# Fitting a minibinder to a ParB/Sulfiredoxin domain

A tryptophan, with its broad aromatic ring, sits on a strand of our target, a ParB/Sulfiredoxin domain-containing protein from Berkelbacteria bacterium. What should a 91-residue minibinder offer that ring and the surface around it?

Target: MRLIVQQDGWEVTMEQEQRPDDRREQVETTNLAGRVYEIRALQPIADRLPTEHVPVSQLQEAVGKGNTYWFDRNGRDLGPYQLLVDWETAIKNPASADHIATINRADLTRPIWIYQDGTVFDGIHRLTRAVRDDVKQIPIKRFAKSDLPKTS

Starting binder: MTYSPELLREARAVLSRVKREFRGVVLKAEITRARGGMLQLLIIDAENWQHATIRAAGPNEARVKFRGRPFPLPVTPEGARRLREAVLAAL

Backbone model:
């Protein structure tokens, strides 16, 4: 059953406001080298790759100033550097609260995913926690180009 | 470690309204979960190259990361169509 109401230049279907087309299964994704991949497609591949342990210092650039991977609650650019540079201030800012909570709960035993060119494309919250806590070594999975699924 | 259902519902509603204006073009507009669990709308071409990311910034506000820059975007049919045309022009 459908009721159509005009609101702010949209035709608003009462049923549609409460049932978005794809709300049921929002697939988790990552961007690698400009292309989007589904985490669920990558996970079995990662599981077969050997786990390496590397110094966190090798990945320090991934948490650098220019790497604003996230948005805060207000939709503004946010990245690990903006939190790490002044953690005490960051934890008091409600706009960052979701990313702070994710970093606090990060499981550092789960390997971080790195592409063959050095790009970190999964595990940025885990890496951020590792840097905050001065963790020296972390587990990683290293993907070669040949490991990636075809895009179509 | 999930966002509240209310916040996710609000974000989904905003993103769905923007997504509608990308029907029938060569671009795919897909609502996905970003790492960290919040919803985002990705504008992707047929080869899965990502061209834009949209996040809700309130019940009638969205931000676009396009060419590396976020900015507020009115959540209206006109605003969404202007974004669509900007992305298409940048292909």
């Amino acid at each position: 059953m459908r009721l159509i109401v005009q609101q702010d230049g949209w035709e608003v279907t009462m049923e549609q406001e409460q049932r978005p087309d794809d709300r049921r299964e929002q697939v988790e994704t990552t961007n690698l080298a400009g292309r989007v991949y589904e985490i669920r497609a990558l996970q079995p591949i990662a599981d077969r790759l050997p786990t390496e342990h590397v110094p966190v210092s090798q990945l320090q650039e991934a948490v650098g100033k220019g790497n604003t991977y996230w948005f805060d609650r207000n939709g503004r650019d946010l990245g690990p550097y903006q939190l790490l540079v002044d953690w005490e201030t960051a934890i008091k800012n409600p706009a960052s609260a979701d990313h702070i909570a994710t970093i606090n709960r990060a499981d550092l035993t789960r390997p971080i995913w790195i592409y063959q060119d050095g790009t970190v494309f999964d595990g940025i919250h885990r890496l951020t926690r590792a840097v905050r806590d001065d963790v020296k070594q972390i587990p990683i999975k290293r993907f070669a180009k040949s490991d990636l699924p075809k895009t179509s | 470690m999930t966002y509240s259902p209310e916040l996710l519902r609000e974000a989904r509603a905003v993103l769905s309204r923007v997504k509608r204006e990308f029907r029938g073009v060569v671009l795919k507009a897909e609502i996905t979960r970003a790492r960290g669990g919040m919803l985002q709308l990705l504008i992707i071409d047929a080869e899965n190259w990502q061209h834009a990311t949209i996040r809700a910034a309130g019940p009638n506000e969205a931000r676009v990361k396009f060419r590396g820059r976020p900015f507020p975007l009115p959540v209206t049919p006109e605003g969404a169509r202007r974004l669509r045309e900007a992305v298409l022009a940048a292909l």

Every structure and outcome here is computed, and none has been confirmed by experiment. Each mutant carries swaps in the binder and is compared with the working design, the best so far, beginning with the starting binder.

## T32G/R55Q

Can we order T32G/R55Q without worrying about predicted binding?

Prediction: No, binding likely drops sharply. Binder T32, on the first strand, hydrogen-bonds to target T29, while binder R55 rests against target F71. Glycine removes the hydroxyl and may loosen the strand. The mutant has no reliable pose, and either swap could be responsible.

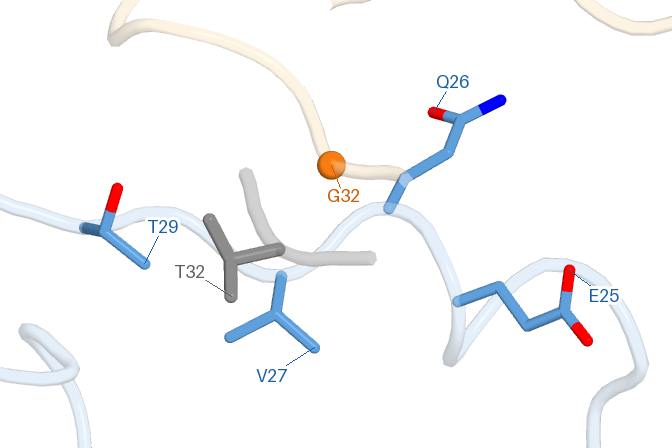
T32G near target E25, Q26, V27 and T29, with the old side chain gray, the new orange and target residues blue. Dashes in these pictures mark polar contacts in a single prediction; only those that persist from model to model count as bonds in the text.

## N48I

True or false: N48I is expected to bind less tightly than the working design.

Prediction: True, far less tightly. Binder N48 makes a backbone hydrogen bond with target V36 and touches target T151. With isoleucine, the placement becomes uncertain. Its branched side chain may disfavor the loop shape needed for that bond.

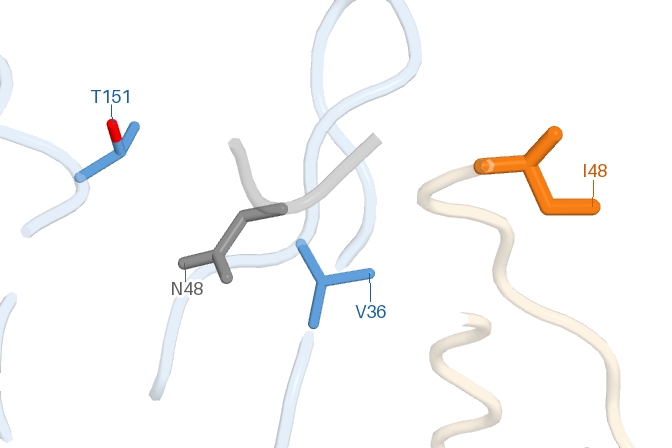
N48I laid onto the earlier design's pose, beside target V36 and T151.

## E47H/R55H

E47H/R55H: keep or toss, judging by modelled binding?

Prediction: Either, as binding is about the same. At binder loop position 47, a salt bridge to target R35 becomes a glancing contact, while binder H55 still lies against target F71. Neither original charge appears essential. The working design stays.

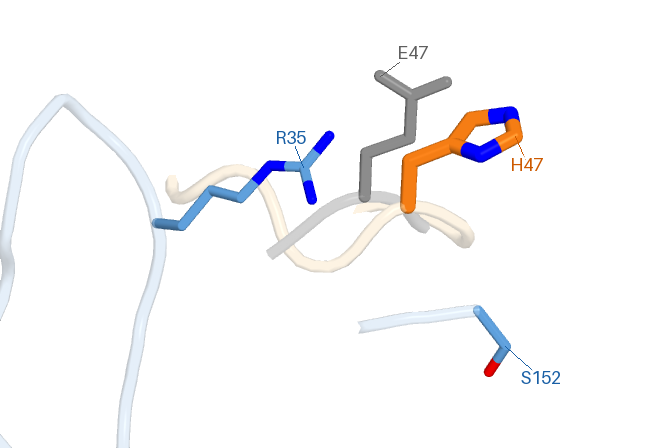
E47H beside target R35 and S152.

## R33A

How would you characterise the impact of R33A on the modelled complex?

Prediction: The bound state is destabilised. Like the arginine, binder A33 pairs its backbone with target V27 and T29 and touches target Q26 and E28, but the pose shifts. The long side chain may help hold the strand in place, though the contacts leave this unsettled.

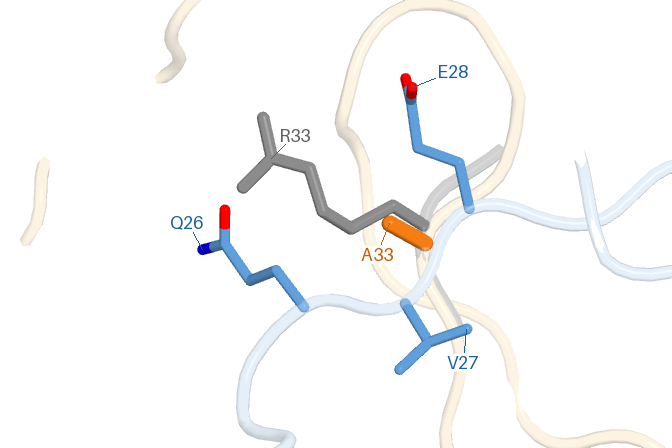
R33A beside target Q26, V27 and E28.

## W49D

Should W49D be avoided?

Prediction: Yes, binding drops steeply. Binder W49 lies over target G34 and R35, and no dependable pose emerges with aspartate. A broad ring probably covers this patch in a way a small acid cannot, even beside an arginine.

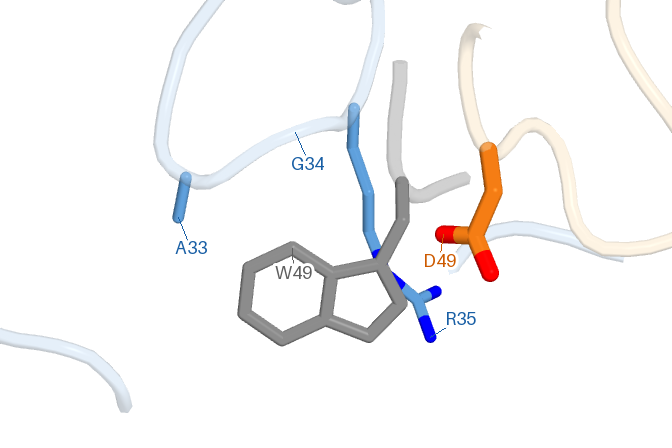
W49D beside target A33, G34 and R35.

## S16G/R17K

Does S16G/R17K undermine what the working design does well?

Prediction: No, it builds on it, and binding improves. On the binder's first helix, position 16 has no lasting target contact before or after. Lysine at 17 leans on the target's tryptophan, W10, as arginine does. The contacts do not explain the gain. This becomes the working design.

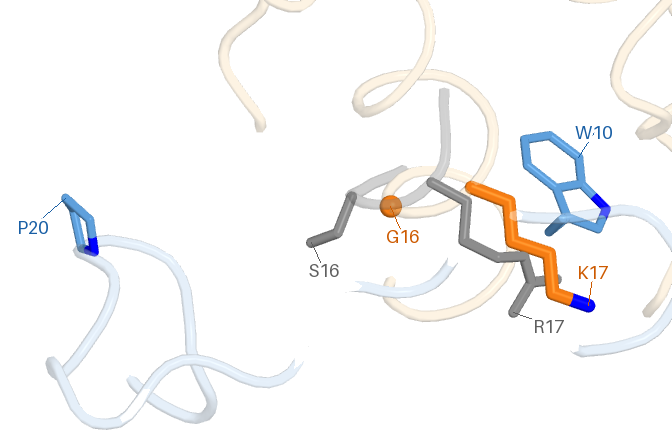
S16G/R17K with target W10 and P20.

## L42K/Q50L

Can we order L42K/Q50L without worrying about predicted binding?

Prediction: No, expect a large loss. Binder K42 keeps leucine's contact with target V36 and adds hydrogen bonds to target T29 and N31. Binder L50 keeps the backbone bond to target G34 but loses glutamine's hydrogen bond to target N31. Binder I31 and L39 also leave target Q26. The new bonds may not repay the cost of confining a charge beside valine.

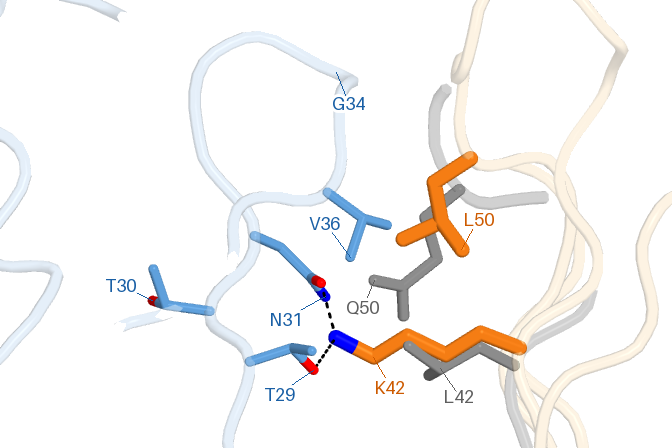
L42K/Q50L among target T29, T30, N31, G34 and V36.

## R33N/P77I

True or false: R33N/P77I is expected to bind less tightly than the working design.

Prediction: True, by a wide margin. Binder R33 pairs with the target's strand, and binder P77, on the second helix, meets target W10. The mutant's pose is unresolved. Shortening residue 33 may hurt again, but the lost proline could matter too.

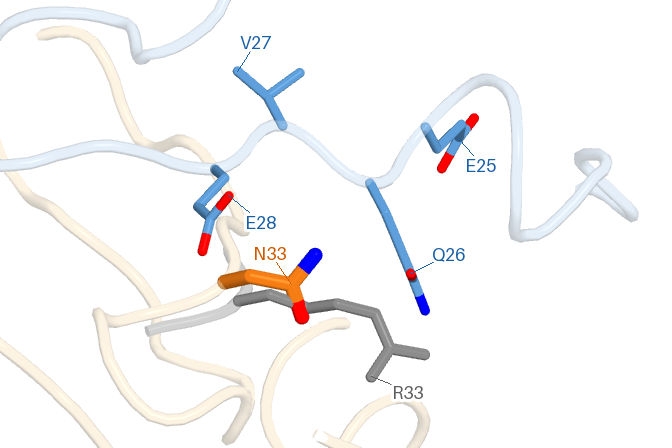
R33N beside target E25, Q26, V27 and E28.

## V75T/T76Q

V75T/T76Q: keep or toss, judging by modelled binding?

Prediction: Toss, since binding worsens. Binder loop residues V75 and T76 only graze target W10, and their replacements make no consistent contact. The pose shifts, and binder K17 and P77 both lose that ring, suggesting that the loop positions its neighbors.

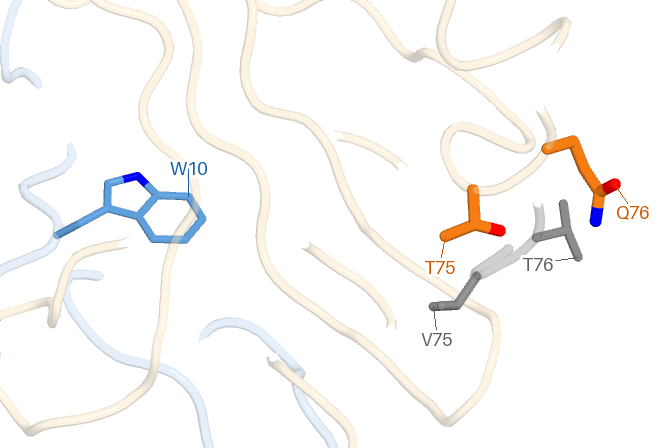
V75T/T76Q near target W10.

## R35A

How would you characterise the impact of R35A on the modelled complex?

Prediction: The bound state is essentially unaltered. Binder R35, in a loop, forms salt bridges with target E28 and D122 and touches target I39, but sits near the positive target R110 and R126. Alanine just brushes target E28 and H125. Lost attraction and relieved repulsion may cancel. The working design keeps arginine.

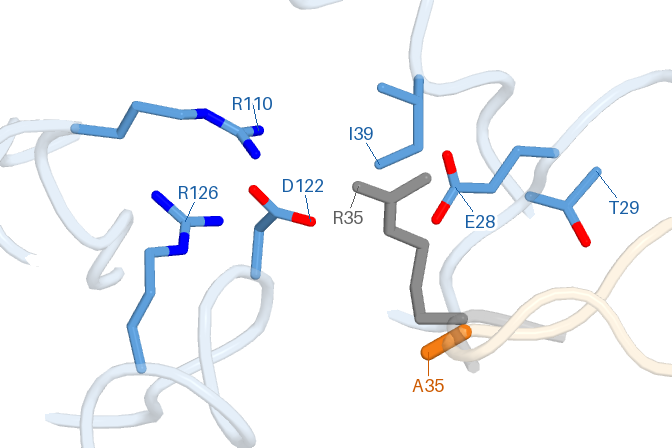
R35A among target E28, T29, I39, R110, D122 and R126.

## E21I/R55L

Should E21I/R55L be avoided?

Prediction: Yes, binding falls greatly. Binder E21 rests on target W10 and binder R55 on target F71. Hydrophobic replacements might seem to suit those rings, yet no convincing pose results. We cannot divide the blame between the swaps.

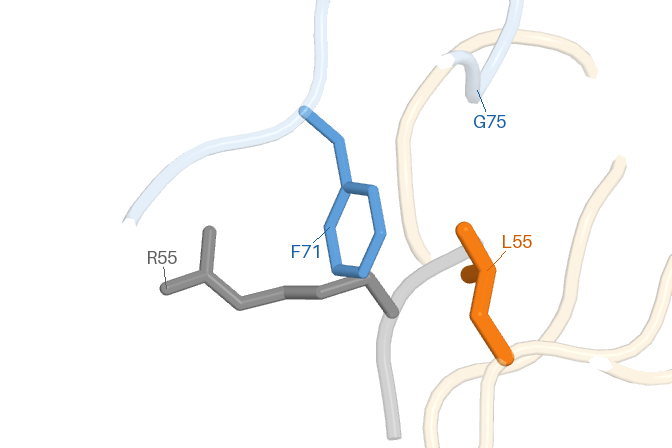
R55L beside target F71 and G75.

## A57S

Does A57S undermine what the working design does well?

Prediction: No, binding keeps pace. On the binder's third strand, alanine and serine both skim target N74 and G75, so the hydroxyl apparently adds little. The working design is unchanged.

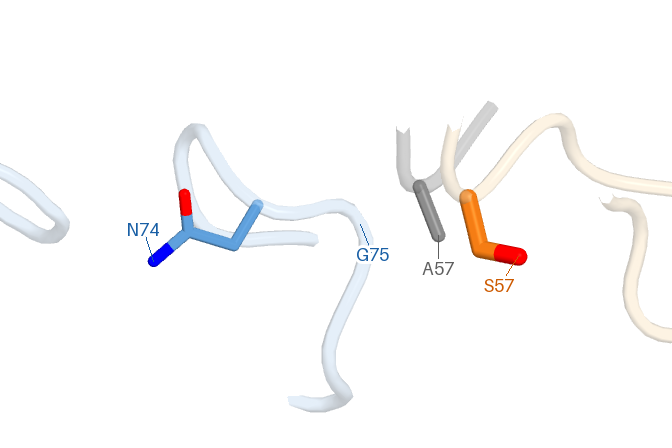
A57S beside target N74 and G75.

## I44R/K65L

Can we order I44R/K65L without worrying about predicted binding?

Prediction: No, binding likely suffers badly. Binder I44 lightly touches target V36, and binder K65 forms a salt bridge with target D77. The mutant cannot be placed with confidence. A new charge by the valine, a missing charge by the aspartate, or both could be the cause.

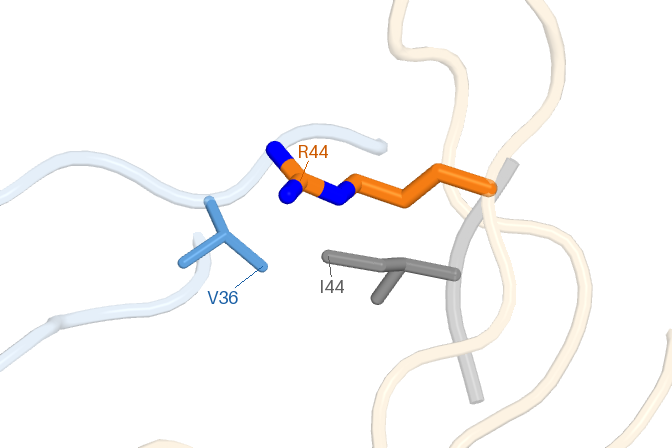
I44R beside target V36.

## T2W/I31S

True or false: T2W/I31S is expected to bind less tightly than the working design.

Prediction: True, it binds less tightly. Near the binder's N-terminus, W2 extends threonine's contact with target D98 to H99, T102 and H125. On the binder's first strand, S31 gives up isoleucine's contact with target Q26 and only grazes target R24 and E25. The pose shifts, and binder L39 also loses target Q26. Extra contact in one place may not offset disruption in another.

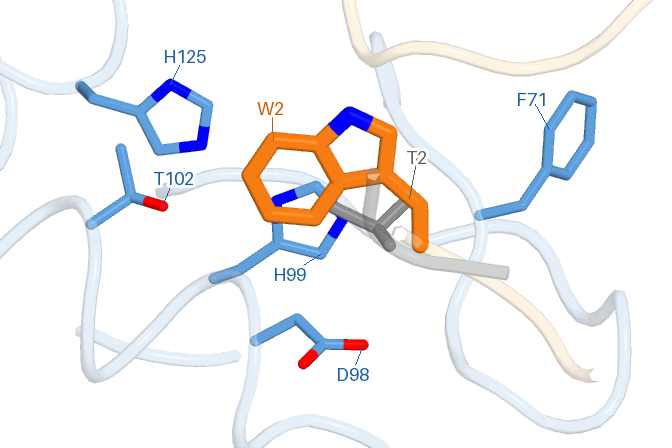
T2W near target F71, D98, H99, T102 and H125, with the old binder laid onto the new pose.

## L7S/K17R

L7S/K17R: keep or toss, judging by modelled binding?

Prediction: Keep, since binding improves. Binder position 7, on the first helix, has no lasting target contact either way, and the restored R17 still lies on target W10. Elsewhere, binder A34 and M38 now meet target F71, which may explain the gain without showing which swap causes it. This becomes the working design.

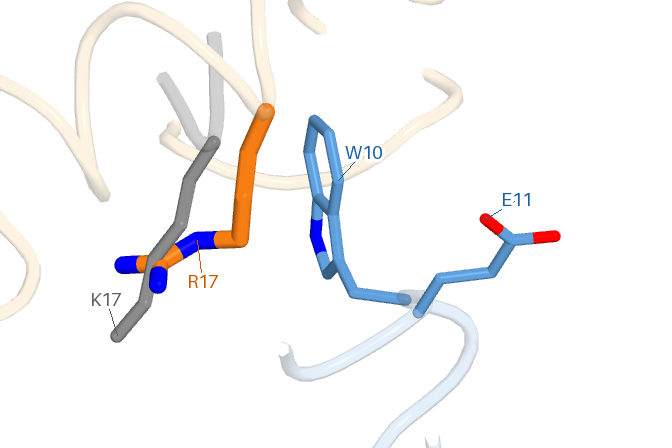
K17R beside target W10 and E11.

## R35A

How would you characterise the impact of R35A on the modelled complex, now that L7S/K17R is in place?

Prediction: The bound state is stabilised. The binder again gives up salt bridges to target E28 and D122 and escapes target R110 and R126. Alanine lightly touches target E28, W70, H99 and H125. A small residue may fit better now that its neighbors meet target F71, though the earlier neutral result makes this tentative. The swap is carried forward.

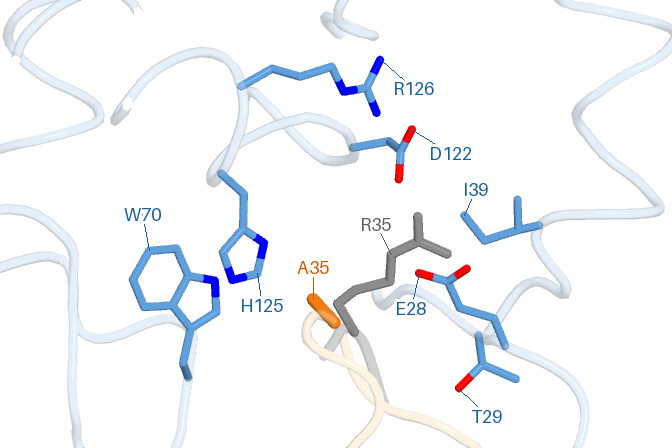
R35A among target E28, T29, I39, W70, D122, H125 and R126.

## What this target wants

The best design carries L7S/S16G/R35A. It is predicted to bind far better than the start, with a confidently modelled interface.

Final binder: MTYSPESLREARAVLGRVKREFRGVVLKAEITRAAGGMLQLLIIDAENWQHATIRAAGPNEARVKFRGRPFPLPVTPEGARRLREAVLAAL

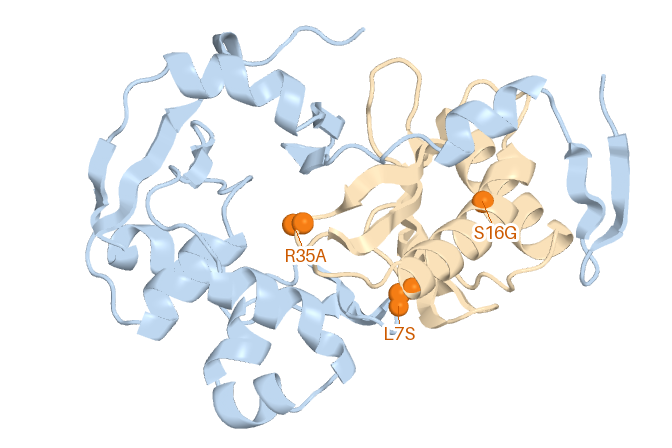
The final complex, with the target pale blue, the binder pale orange and side chains that differ from the start as orange spheres.

The predictions favor preserving backbone pairing, from binder R33 to target V27 and T29, and from binder N48 and Q50 to target V36 and G34. Single swaps give the clearest support for a long arginine at binder 33, asparagine at 48 and a broad ring at 49.

With less certainty, the predictions favor hydrogen-bonding side chains at binder 32 and 50, hydrophobic ones at 31, 42 and 44, and a positive one at 65 facing target D77. Target W10 is best left against binder R17, E21 and P77, and target F71 against binder A34, M38, Q40 and R55. Alanine suits the mixed charges around binder 35, at least in the final background, while binder 47, 55 and 57 tolerate some change.

The predictions argue against placing charges beside target V36, disturbing the binder loop at 75 and 76, or assuming that extra contacts mean a better design.